The surface this nanobody covers on Peptidase M20 from Flavobacteriales is mostly helical, with exposed hydrophobic side chains lying among acidic and basic ones and a few loop residues. All structures and binding outcomes here are computed predictions, and none comes from an experiment.

Target sequence: MEIPDKLKFEYLLSLDNHIETKGIDNRKETMKKIFEITKKIADLGFGEKDIHGITTDEEVYIKYEKWRKANNV

Starting nanobody: QVQLQESGGGLVQAGGSLRLSCAASGSTFNIPEMGWYRQAPGKEREFVAAILIGGRTNYADSVKGRFTISRDNAKNTVYLQMNSLKPEDTAVYYCAVFKSFGDAQLYWGQGTQVTVSS

Both chains are numbered sequentially, not by an antibody scheme. At the start, the binder's CDR1 reaches target H18, R27 and E48, CDR2 lies along the stretch from L15 to K22, and CDR3 covers the region around M31 and F35. The framework also takes part, meeting target K22, I24 and R27. Mutations are always in the binder, and each design is built on the running best and compared with it.

The first design, A50E in CDR2, is predicted to be damaging. The alanine only grazes target I19 and R27, and with glutamate the binder cannot be placed reliably. Although a nearby arginine might seem a good partner for an acid, there may be too little room for a longer, charged side chain. The starting sequence remains the running best.

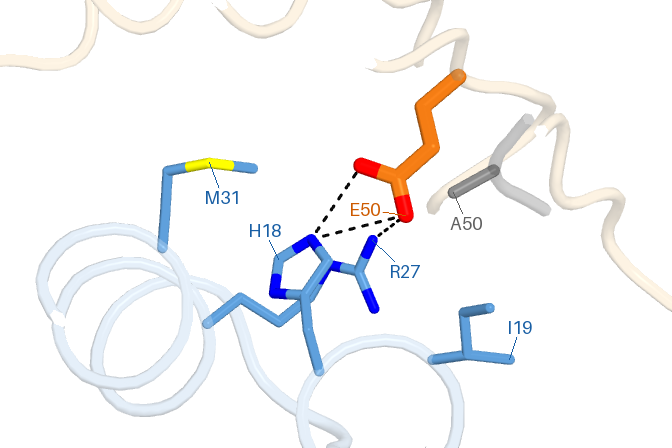
A50E beside target H18, I19, R27 and M31, with the old side chain gray, the new one orange and target residues blue. These views use one predicted model apiece and draw its polar contacts as dashes; the text follows the consensus of the predictions, so the two can differ.

G54S+K99S is predicted to stabilize the complex and becomes the running best. In CDR2, S54 rests against target T55, where glycine has no lasting contact, while position 99 in CDR3 has no steady partner before or after. Elsewhere, binder F29 gains target E48 and binder R56 adds a salt bridge to E20, though binder F47 and Y59 let go of K22. The new serine contact is a plausible contributor, but the two mutations cannot be credited separately.

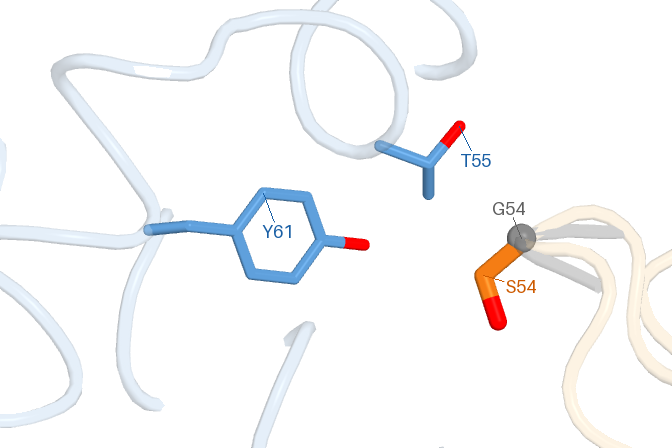
G54S near target T55 and Y61, with the old binder overlaid on the new pose.

R56Y, in CDR2, is predicted to destabilize the complex severely. The arginine forms salt bridges with target D16 and E20, whereas tyrosine merely brushes I19. The binder also shifts, and its F29 loses target E48. A neutral ring apparently cannot stand in for a positive charge beside two acids, and the mutation is dropped.

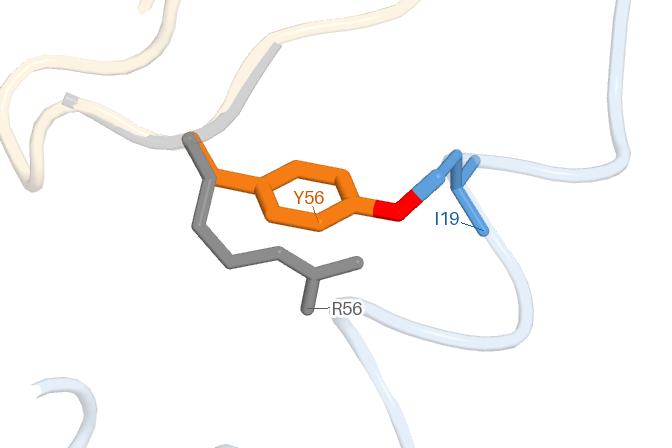
R56Y near target I19, with the old binder overlaid on the new pose.

E33R+F101P is also predicted to be highly damaging and is discarded. In the running best, E33 of CDR1 hydrogen bonds to target H18 and pairs with R27, while F101 of CDR3 lies against A42 and I51. The variant has no dependable docked structure. Reversing a charge beside R27 and constraining the loop with proline are both possible causes, and this design does not distinguish them.

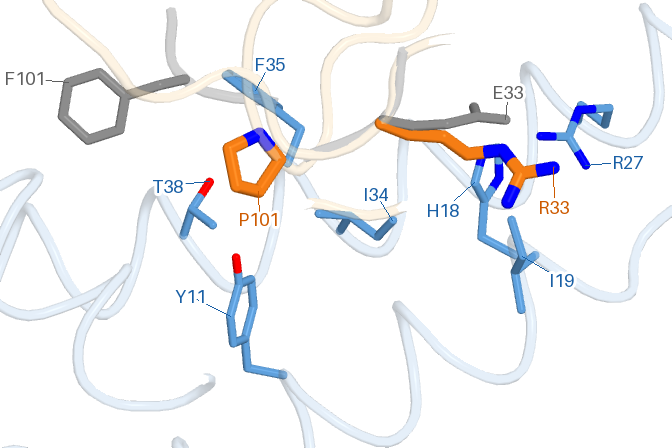
E33R+F101P laid onto the earlier pose, with target Y11, H18, I19, R27, I34, F35 and T38.

The CDR3 pair F101I+A104W is predicted to be tolerated, leaving the running best unchanged. Position 101 gives up target A42 and I51 for a faint contact with E48. At 104, alanine meets K32 and F35, and tryptophan keeps only F35. New contacts appear elsewhere, including binder P32 against target L15 and a hydrogen bond from binder N58 to the E20 backbone, so gains and losses may cancel.

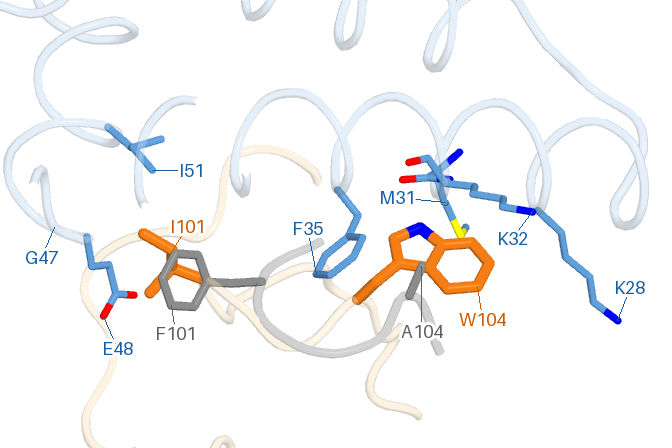
F101I+A104W among target residues including K32, F35, E48 and I51.

With T28G+R56A, the prediction is a less stable complex, and neither mutation is kept. T28 in CDR1 has only a marginal contact with target E48, which glycine loses. A56 just reaches I19 and cannot make the salt bridges to D16 and E20. Their loss is the likelier cause given R56Y, although a more flexible CDR1 could contribute.

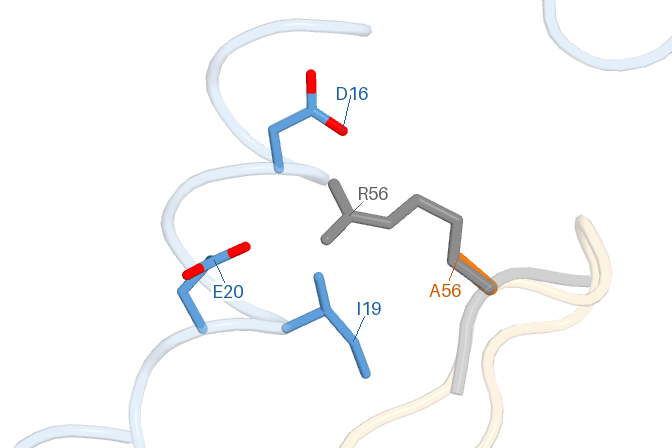
R56A with target D16, I19 and E20.

I53Y+R56Y, both in CDR2, is predicted to be damaging and is set aside. Position 53 lies against target H52 with either side chain, while Y56 settles on I19 in place of the two salt bridges. Binder N30, P32 and F47 gain contacts with target E48, F35 and K22, respectively. The penalty is smaller than for R56Y alone, suggesting that I53Y compensates in part.

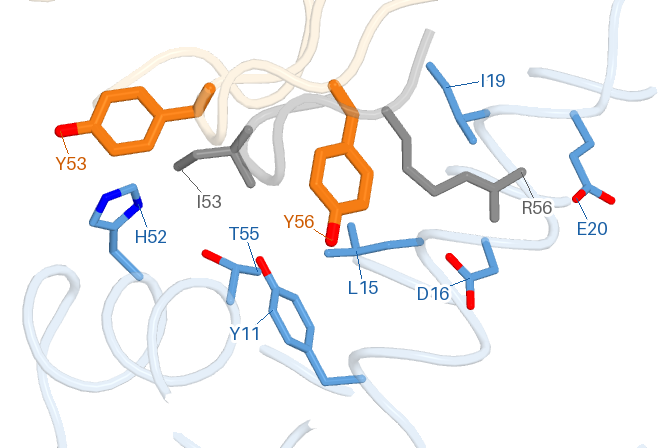
I53Y+R56Y with target residues including D16, I19, E20 and H52.

L106E, in CDR3, is predicted to be strongly advantageous and joins G54S+K99S in the running best. The leucine lies against target K28, whereas glutamate lies against M31. Binder F47 and Y59 recover their contacts with target K22, and binder E33 gains I19, while binder A104 loses K32. An acid may suit the nearby basic residues of the target, but E106 forms no salt bridge here, and the contacts do not fully explain so large a gain.

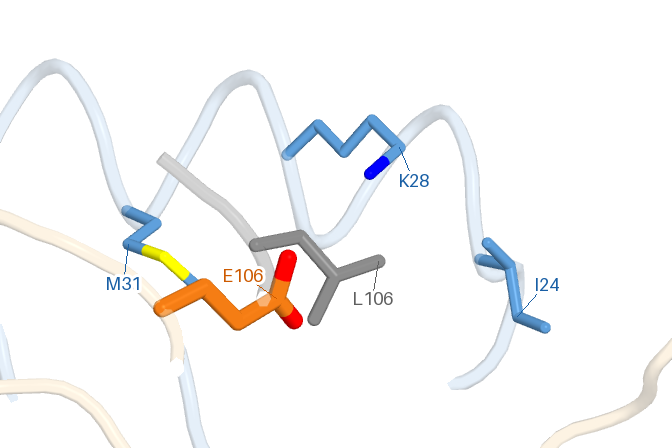
L106E with target I24, K28 and M31.

A large destabilization is predicted for F98D, so CDR3 keeps its phenylalanine. The ring nestles among target H18, M31, I34 and F35. Aspartate retains M31 and hydrogen bonds to H18, but loses I34 and F35, and binder E33 loses its own bond to H18. A small, charged group is probably a poor cover for this largely hydrophobic patch, even with a new hydrogen bond.

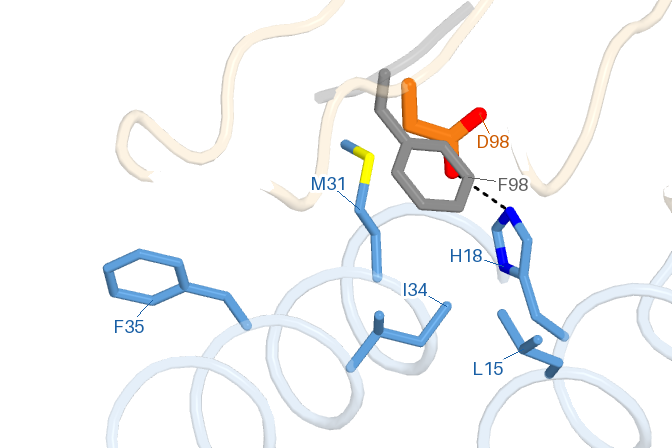
F98D with target L15, H18, M31, I34 and F35.

T57A is predicted to be neutral and is not carried forward. Threonine and alanine both just skim target I19. Although this CDR2 position sits between two residues that engage the target, its own side chain seems to add little.

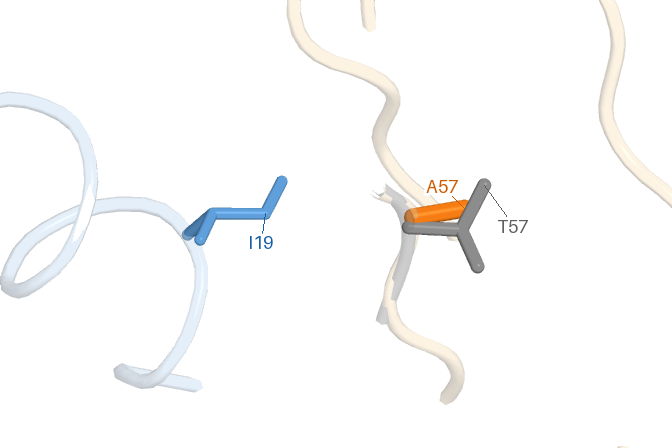
T57A beside target I19.

On its own, E33R is predicted to be severely damaging. Arginine still hydrogen bonds to target H18, but the salt bridge with R27 gives way to two positive charges close together. Framework Y37 and R45 also lose target I24. Binder E106 picks up a salt bridge to R27, evidently without making up the difference. Charge repulsion is a reasonable explanation, and E33 stays.

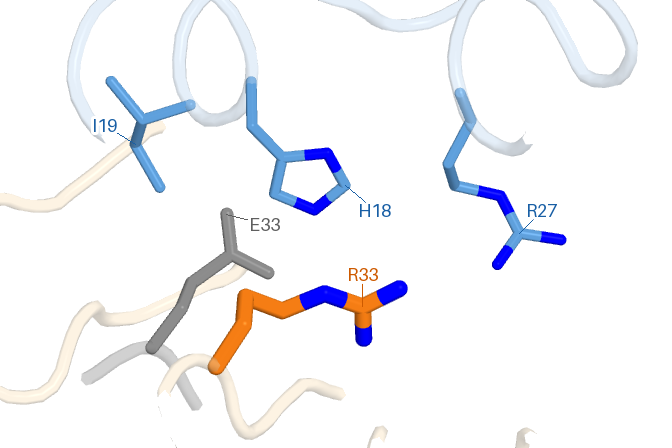
E33R with target H18, I19 and R27.

S99Y+A104V, in CDR3, is predicted to destabilize the complex greatly and is not retained. S99 lightly touches target F35, while tyrosine finds no steady partner, and valine at 104 makes less contact with F35 than alanine does. Binder F98 comes away from target H18 and F35, and binder Y59 loses its backbone bond to K22. The larger side chains may unseat the loop, though either mutation could be responsible.

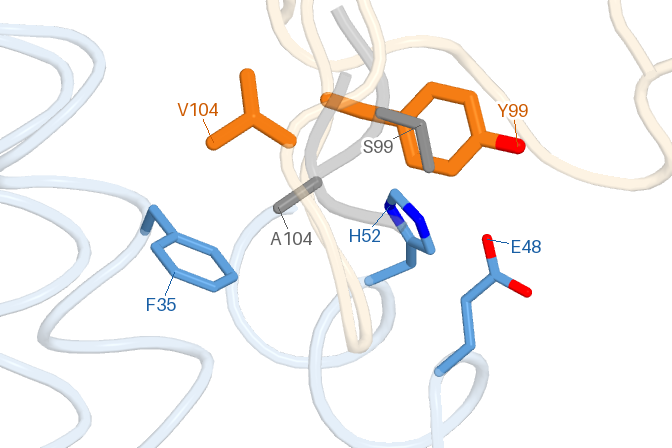
S99Y+A104V with target F35, E48 and H52.

S54R is predicted to be advantageous, giving a new running best that keeps K99S and L106E. In this background the serine only brushes target Y61. Arginine lies against that ring, hydrogen bonds to the T55 backbone and forms a salt bridge with E58. Its length and charge appear to let CDR2 use a part of the target that serine hardly reaches.

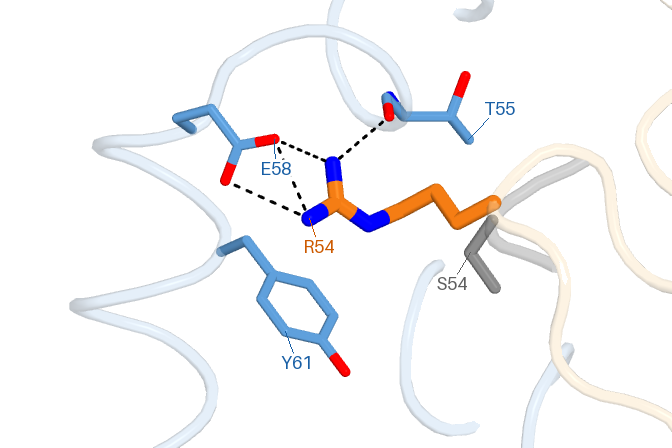
S54R with target T55, E58 and Y61.

For A104Y, the predicted effect is damaging, so alanine stays. Tyrosine keeps the contact with target F35 and adds M31, but binder F98 loses F35 and binder E106 loses M31. The new ring seems to take over surface that its neighbors already cover. Size alone is not a sufficient explanation, since tryptophan here is tolerated alongside F101I in an earlier background.

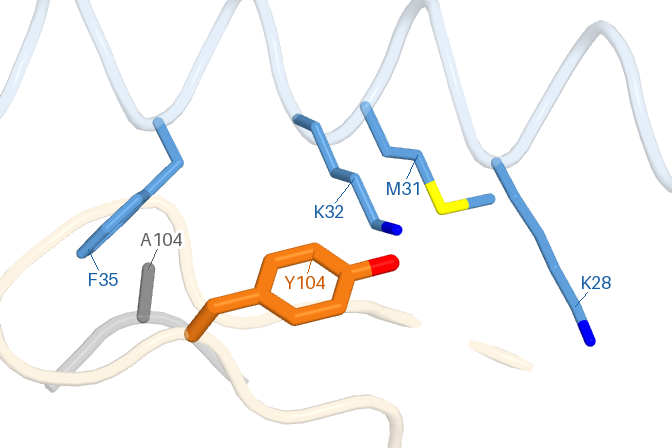
A104Y with target K28, M31, K32 and F35.

F101T is predicted to be tolerated, with no gain that would change the running best. Phenylalanine spans target A42, G47, E48 and I51, and the smaller threonine still meets E48 and I51. In contrast to the result at binder F98, losing this ring costs little, so a broad contact in a model need not be an essential one.

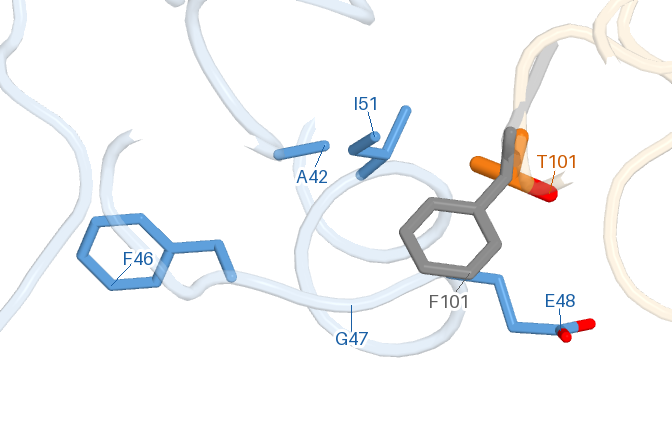
F101T with target A42, F46, G47, E48 and I51.

N30S in CDR1 leaves predicted stability about the same and is not adopted. Asparagine rests against target H52, while the shorter serine scarcely reaches it. That contact appears to carry little weight.

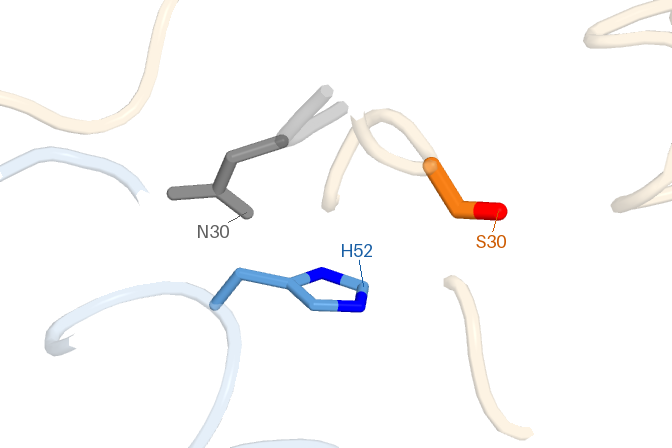
N30S near target H52, with the old binder overlaid on the new pose.

N58M, in CDR2, is predicted to be very damaging, and the running best stands. Asparagine lies against target I19 and hydrogen bonds to its backbone. Methionine spreads over I19, E20 and K22 but cannot supply that bond, and binder F101 also loses target A42. Wider nonpolar contact probably does not repay the loss of a well-placed polar partner for the target backbone.

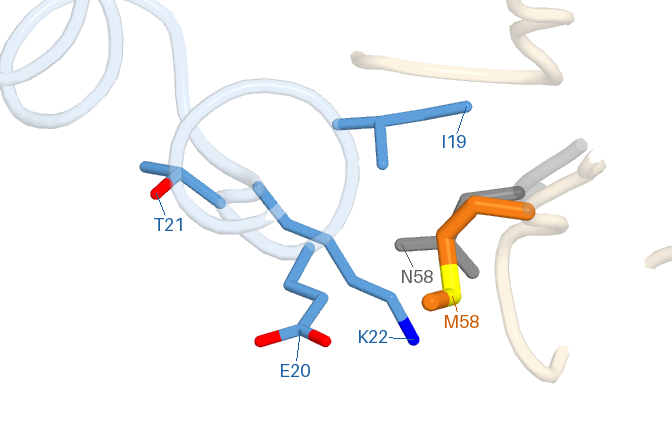
N58M with target I19, E20, T21 and K22.

L52V is predicted to destabilize the complex sharply and is likewise dropped. This CDR2 leucine covers both target L15 and I19, whereas valine reaches only I19. Both side chains are hydrophobic, so reach and shape seem to matter: valine is shorter and branches closer to the backbone.

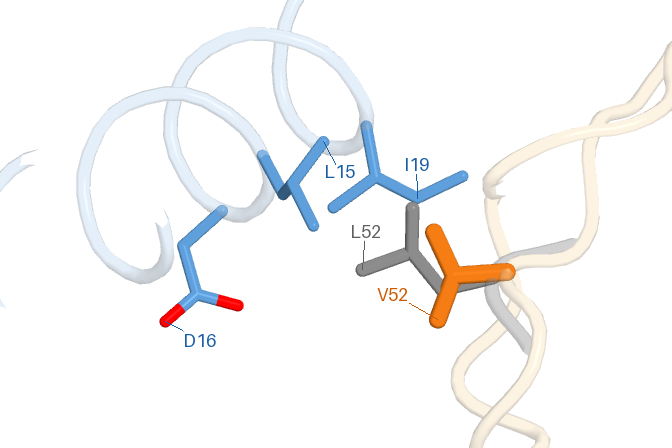
L52V with target L15, D16 and I19.

Y59K is predicted to be tolerated but does not displace the running best. The backbone of this CDR2 tyrosine hydrogen bonds to target K22, and with lysine only a glancing contact remains. Neither the ring nor that bond appears essential.

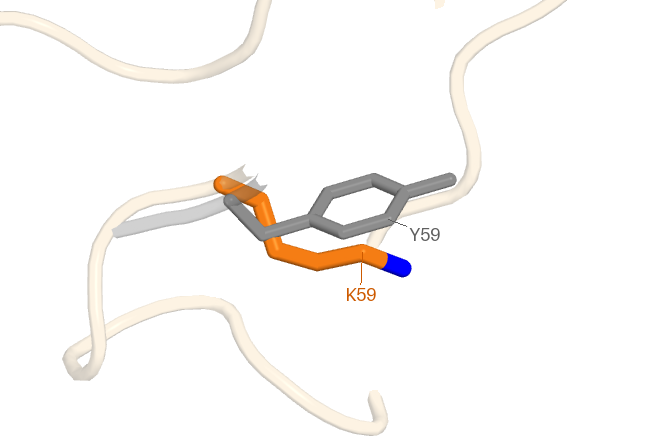
Y59K, with no target residue close enough to be drawn.

The best design overall is G54R+K99S+L106E relative to the start, with position 54 reached by way of serine. It is predicted to form a far more stable complex than the starting nanobody, and its interface is modelled with confidence.

Final nanobody: QVQLQESGGGLVQAGGSLRLSCAASGSTFNIPEMGWYRQAPGKEREFVAAILIRGRTNYADSVKGRFTISRDNAKNTVYLQMNSLKPEDTAVYYCAVFSSFGDAQEYWGQGTQVTVSS

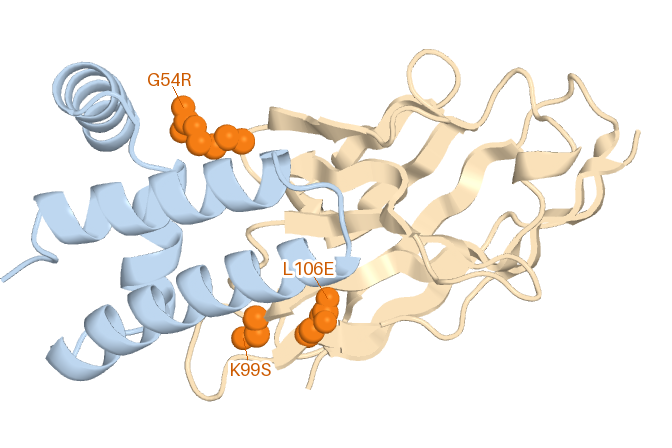
The whole final complex, with the target pale blue, the binder pale orange and side chains that differ from the start as orange spheres.

For this target, the predictions favor a binder that matches charges around well-fitted hydrophobic contacts. They favor glutamate at binder position 33 facing target H18 and R27, arginine at 56 facing D16 and E20, and arginine at 54 reaching T55, E58 and Y61. Glutamate is strongly preferred to leucine at 106, for reasons that are less clear. The hydrophobic patches are best served by binder L52 across target L15 and I19 and binder F98 among H18, M31, I34 and F35, while binder N58 supplies a hydrogen bond to the I19 backbone.

Binder positions 30, 57, 59 and 101 accept the single substitutions tried, without predicted benefit. The changes to avoid, according to the predictions, are reversing the charge at 33, removing it at 56, putting an acid at 50 or 98, shortening 52 and trading the amide at 58 for a nonpolar chain. Added bulk at 99 and 104 brings no predicted gain in any design tried, so small side chains that leave binder F98 seated against target F35 are the safer choice there.